Side-chain swaps in a minibinder against a HicB-like antitoxin

The binder covered a mixed surface on a bacterial HicB-like antitoxin domain-containing protein: a helix bearing both nonpolar and charged side chains, the strands beside it, and nearby loops.

Target sequence: MKKEQFTVYIEQDEDGMFIGSIPAVPSCHAEGKTQVEMLKNLDEVLELCLRNVNKKEIMKTKFIGIQNLEFSHA

Starting binder: QSPRVRALAEAARELVDKGPLNEENNRRAEALLRAVEDLAGQVTDPGDLRDLRAIASSLSVWIRRYRAMVRRQ

The predicted pose of the binder on its target:
Amino acid sequence: MKKEQFTVYIEQDEDGMFIGSIPAVPSCHAEGKTQVEMLKNLDEVLELCLRNVNKKEIMKTKFIGIQNLEFSHA
Amino acid sequence: QSPRVRALAEAARELVDKGPLNEENNRRAEALLRAVEDLAGQVTDPGDLRDLRAIASSLSVWIRRYRAMVRRQ
């Protein structure tokens, strides 16, 4: 069985909750009080998404990296 | 996956994927979450329970985003 890899974007909100998302998979998000818990929940969400989502809806892009841009708005 | 779990999964996915952050959709998300919690109390299949946890997680993230938006007002 070939393992498929997905990039996870991890954030922590103002209440301290960890939020993970998989940009390549529509609606694939999870939360948890720790990163370990969030990733466990995200694995369950990903499995459900891959079972129910049309394969055309999964993005076929290659992850290259992350950059931060600073913007100022009046 | 049982038909009731699939129906909840489909409704939640549509809301999470396409639902704008507004009060009407927040009421829908919270109602779906309650339905998920109710069904989780009725089923014993481990696969169904795992799927229900996944649905709840997706809805919870959506609701959290809505609450954060409102809080920033």

The 73-residue binder met this surface with its first and third helices. Each round made swaps in the running best, initially the starting design. All structures and changes in binding described here were computed, and none was measured.

Round 1 swapped Q to M at position 1 and D to A at position 17, which was predicted to be tolerated, without gain. Residue 1 stayed at the fringe of the interface. In the first helix, A17 traded aspartate's hydrogen bonds to target S27 for contact with target P26 and S27, while new hydrogen bonds from binder S58 and R65 may have compensated.

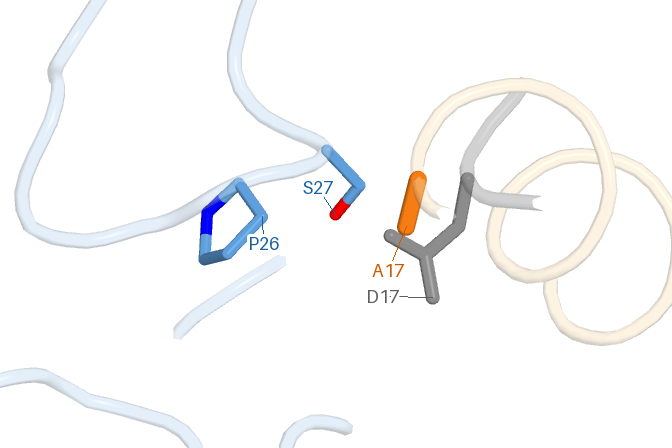
D to A at position 17, with the old side chain gray, the new one orange, and target P26 and S27 blue. These views use one predicted model apiece and draw its polar contacts as dashes; the discussion ignores those that don't recur across predictions.

Round 2, V to G at position 61, gave a large predicted loss. This third-helix valine had rested against target H29, A30 and E31, and the variant could not be placed reliably. Glycine probably both emptied that contact and loosened the helix.

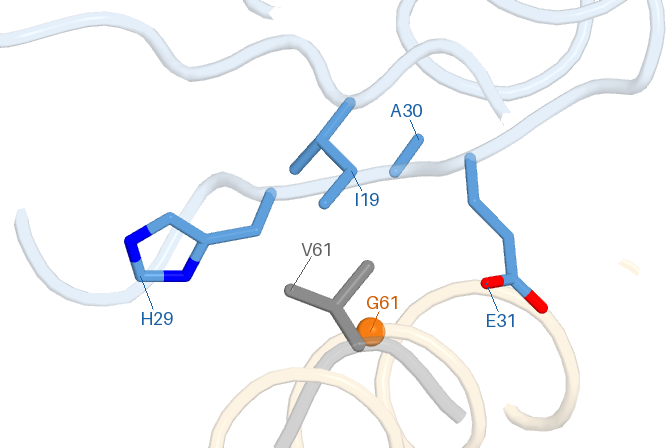
V to G at position 61, beside target I19, H29, A30 and E31.

In round 3, S to Y at position 60 was predicted to be severely damaging. Serine had only grazed target E31. No dependable complex emerged with tyrosine, so crowding by its long aromatic side chain remained a conjecture.

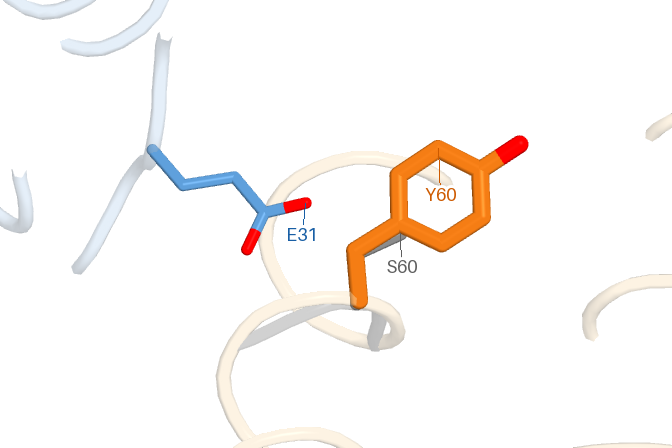
S to Y at position 60, overlaid on the earlier pose near target E31.

Round 4 combined R to K at position 50 with D to A at position 51, and the predicted effect was negative. Binder R50 had formed a salt bridge with target E47, while binder D51 had paired with target R51 and touched L48. The variant's placement was uncertain, and either lysine's shorter reach or the missing acid could have been responsible.

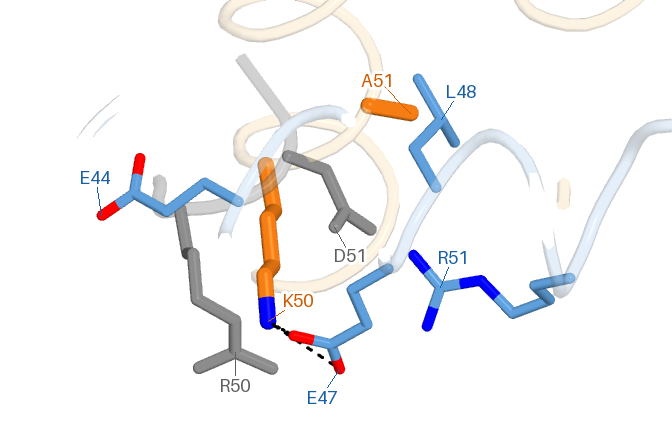
R to K at position 50 and D to A at position 51, with target E44, E47, L48 and R51.

I to F at position 55, in round 5, was expected to reduce affinity. Isoleucine had leaned on L48 of the target helix. Phenylalanine is also nonpolar but gave no clear binding arrangement, suggesting that shape mattered here.

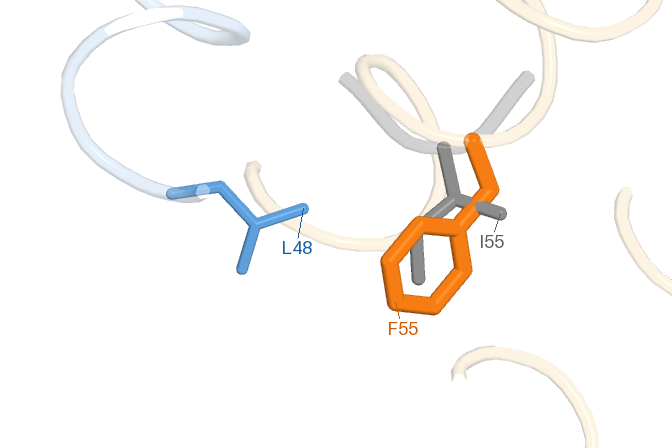
I to F at position 55, next to target L48.

Round 6 swapped R to Y at position 64, with a strongly negative predicted effect. Arginine had lain against target M17 and formed salt bridges with target D13, D15 and E31. The new geometry was unresolved, but a neutral ring would be a poor partner for that acidic cluster.

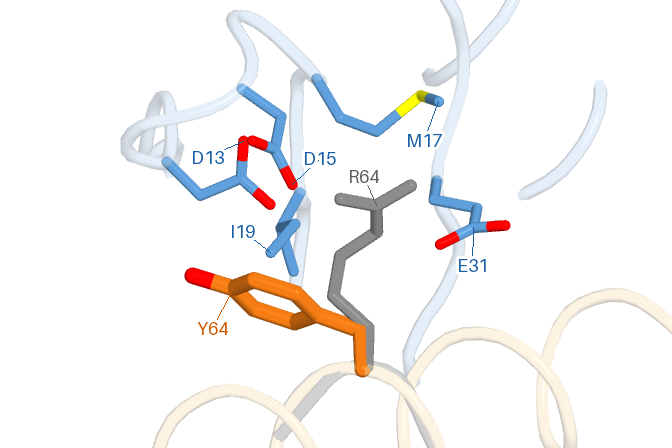
R to Y at position 64, overlaid on the earlier pose with target D13, D15, M17, I19 and E31.

In round 7, A to I at position 9 was predicted to be neutral. Both side chains reached target L48 from the first helix. Binder S57 and S58 gained hydrogen bonds to the target backbone while binder V16 and A54 lost some packing, perhaps an even trade.

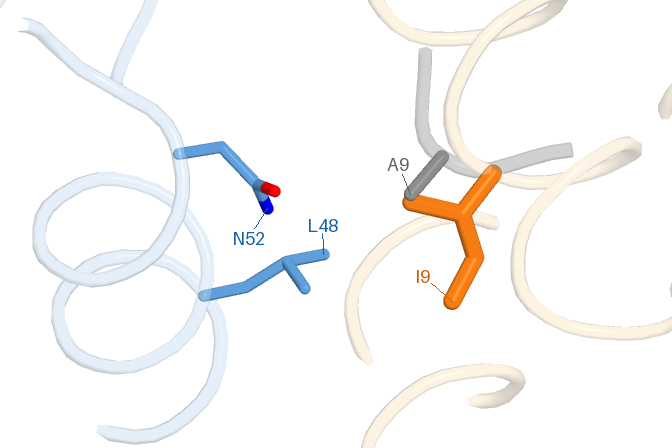
A to I at position 9, near target L48 and N52.

Round 8 paired D to I at position 17 with R to M at position 64, for a predicted loss. The swaps removed the groups that had bonded to target S27 and the acidic cluster, and left no trustworthy model of the complex. Rounds 1 and 6 made the missing arginine the likelier cause, though neither swap was isolated.

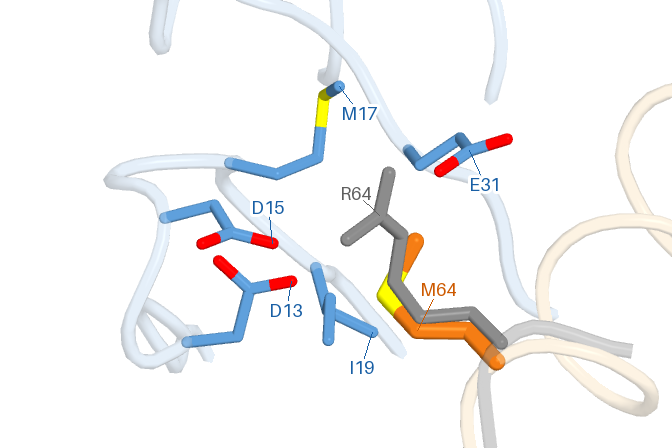
R to M at position 64, among target D13, D15, M17, I19 and E31.

Round 9, S to N at position 57, brought a large predicted gain. Serine had hardly reached the target, whereas asparagine settled against target A30 and N41 and hydrogen-bonded to the backbone of E31. The longer amide apparently spanned the gap to where the target's strand and helix meet. This variant replaced the starting design as the running best.

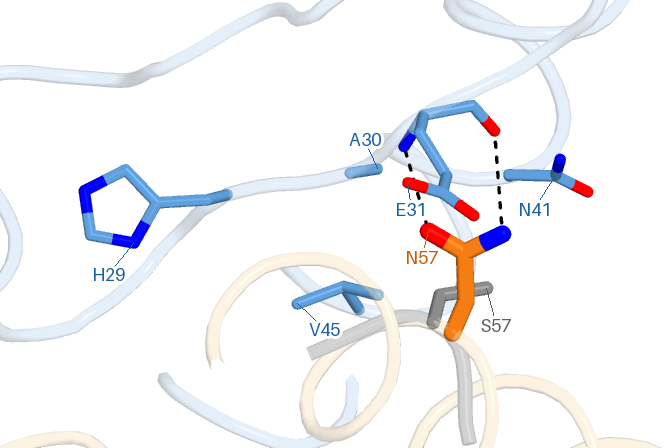
S to N at position 57, with target H29, A30, E31, N41 and V45.

In round 10, R to L at position 13 was predicted to be advantageous. The arginine, paired with target E57 at the start, by now only skimmed target N52 and V53. Leucine nestled against target S27, L48 and C49, with a backbone hydrogen bond to S27, although binder D17 lost a hydrogen bond there. A compact nonpolar side chain seemed to suit this patch, and the swap was kept.

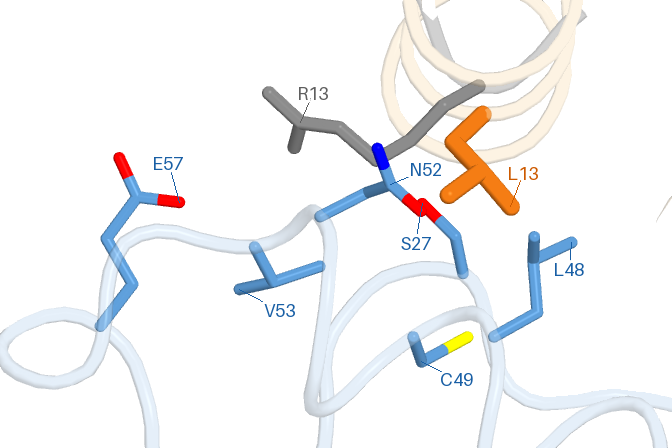
R to L at position 13, with target S27, L48, C49, N52, V53 and E57.

Round 11 made two swaps, L to Q at position 13 and I to Q at position 55, and was expected to reduce affinity sharply. Binder Q13 kept only glancing contact with the patch leucine had covered, while Q55 still met target L48. Polar amides probably matched this nonpolar surface poorly, but their separate effects were unknown.

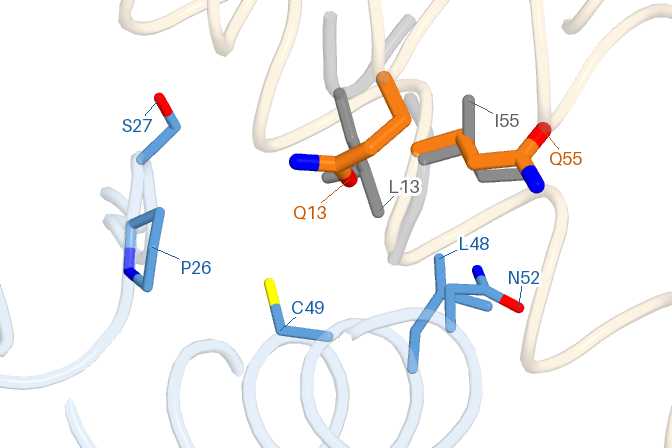
L to Q at position 13 and I to Q at position 55, with target P26, S27, L48, C49 and N52.

N to Q at position 57, in round 12, left predicted binding about the same. Glutamine preserved the hydrogen bond to the target E31 backbone and the contact with N41, exchanging A30 for V45. Either amide seemed to serve, and the running best retained asparagine.

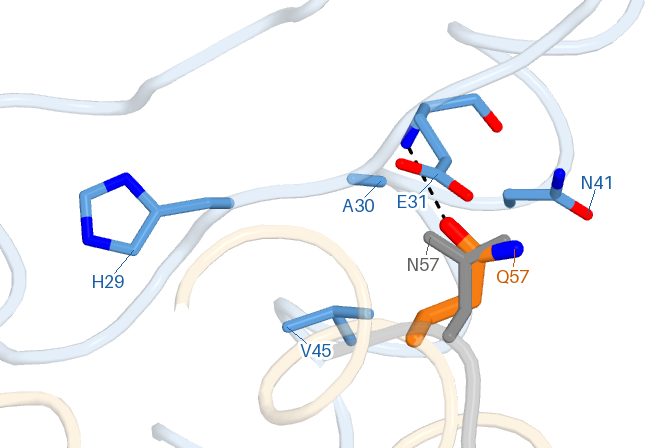
N to Q at position 57, with target H29, A30, E31, N41 and V45.

Round 13 swapped S to H at position 60, which was predicted to be tolerated but was not kept. Like serine, histidine merely brushed target E31. The position could evidently hold a ring, so tyrosine's greater length may have been the trouble in round 3.

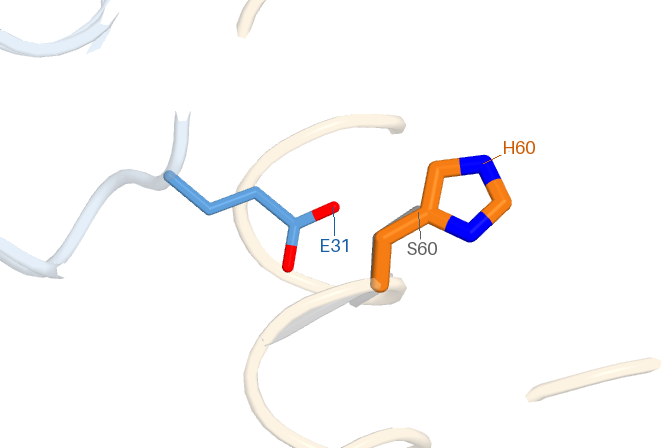
S to H at position 60, beside target E31.

Round 14 joined R to Y at position 53 with R to H at position 64, and the predicted loss was large. Binder Y53 gave up the salt bridge to target E44 and found no lasting partner. Binder H64 managed a hydrogen bond to target E31 but none of arginine's salt bridges. Lost positive charge at either site could have contributed.

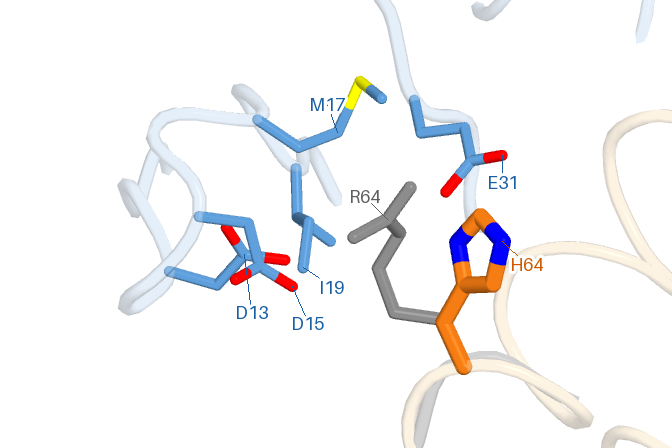
R to H at position 64, among target D13, D15, M17, I19 and E31.

In round 15, A to E at position 54 was predicted to be highly damaging. Alanine had fitted against target E44, V45 and L48. Glutamate brought its negative charge close to E44, and both it and binder I55 lost contact with L48, suggesting repulsion compounded by bulk.

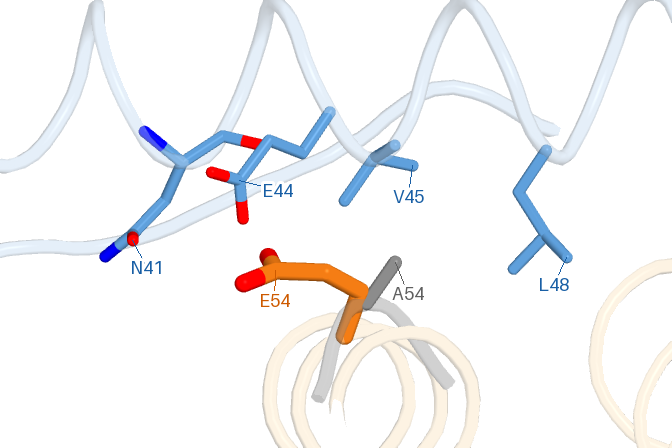
A to E at position 54, facing target N41, E44, V45 and L48.

Round 16, Q to D at position 1, had no appreciable predicted effect. Glutamine had touched target R51 and hydrogen-bonded to N52, whereas aspartate made no persistent contact. Those interactions at the tip of the chain appeared dispensable.

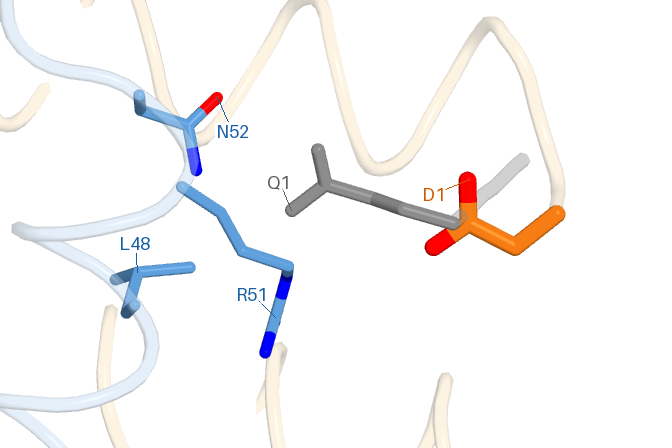
Q to D at position 1, near target L48, R51 and N52.

L to K at position 49, in round 17, was predicted to be neutral. Neither side chain engaged the target steadily from this third-helix site, and the running best remained that of round 10.

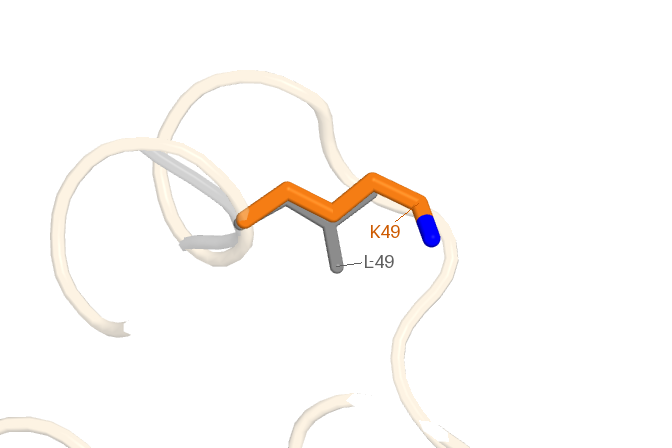
L to K at position 49, with no target residue near enough to draw.

Round 18 combined N to Q at position 57 with S to P at position 58, and was expected to enhance affinity. Binder Q57 kept the backbone hydrogen bond to target E31 and added contact with V45. Proline also lay against V45, where serine had only skirted target S27 and H29. Binder S60 gained a hydrogen bond to E31 and V61 reached target I19, though binder L13 left L48. Since glutamine alone had been neutral, proline probably made the difference, alone or with its neighbor, despite its tendency to disrupt helices. Both swaps were carried forward.

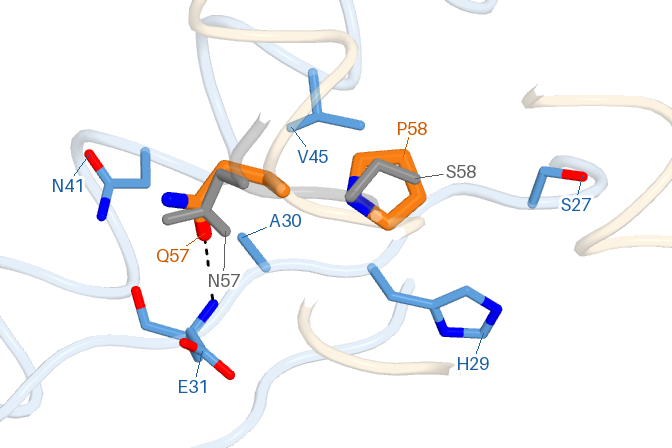
N to Q at position 57 and S to P at position 58, with target S27, H29, A30, E31, N41 and V45.

Round 19 swapped R to A at position 53 and I to R at position 55, with a strongly negative predicted effect. The old residues had paired with target E44 and covered target L48, respectively, and the variant had no reliable placement. Removing the salt bridge, setting a charge against leucine, or both could explain the loss.

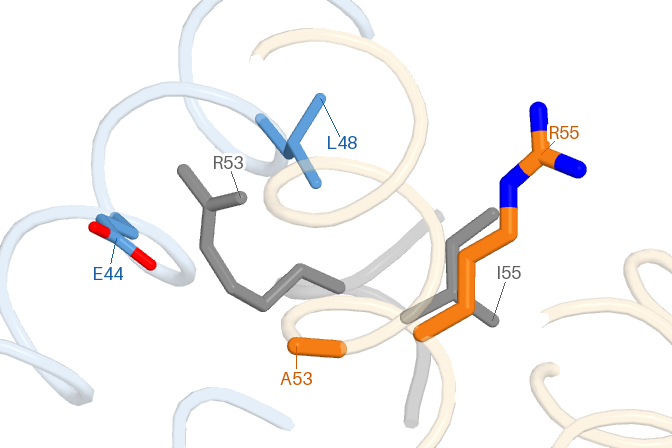
R to A at position 53 and I to R at position 55, with target E44 and L48.

The best design overall came from round 18, with a confidently modelled interface and a large predicted gain over the start. It carried R to L at position 13, S to Q at position 57 and S to P at position 58.

Final binder: QSPRVRALAEAALELVDKGPLNEENNRRAEALLRAVEDLAGQVTDPGDLRDLRAIAQPLSVWIRRYRAMVRRQ

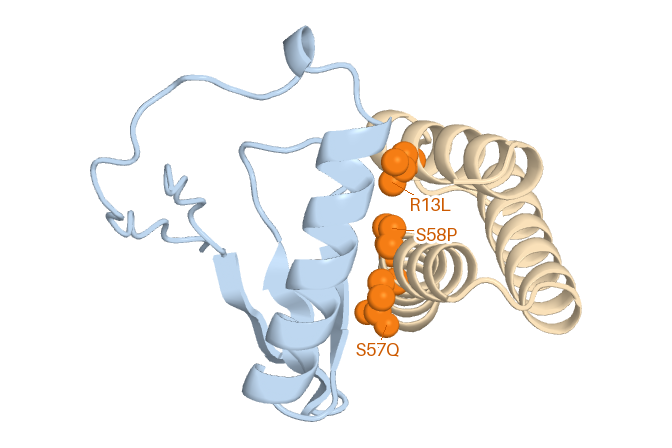
The final complex, with the target pale blue, the binder pale orange and the side chains that differ from the start as orange spheres.

Against this target, the predictions favored an interface carried mainly by the binder's third helix: an amide at 57 reaching the target E31 backbone, proline at 58 alongside glutamine at 57, valine at 61 against the strand, and arginine at 64 in the acidic cluster. Around target L48 and C49 they favored a small residue at 54 and aliphatic side chains at 55 and, on the first helix, 13. Paired swaps gave less certain support for keeping binder R50, D51 and R53. Positions 1, 9 and 49 accepted the swaps tried. The predictions argued against glutamate at 54, tyrosine at 60, glycine at 61, an uncharged residue at 64, and aromatic or, less certainly, polar side chains at 55.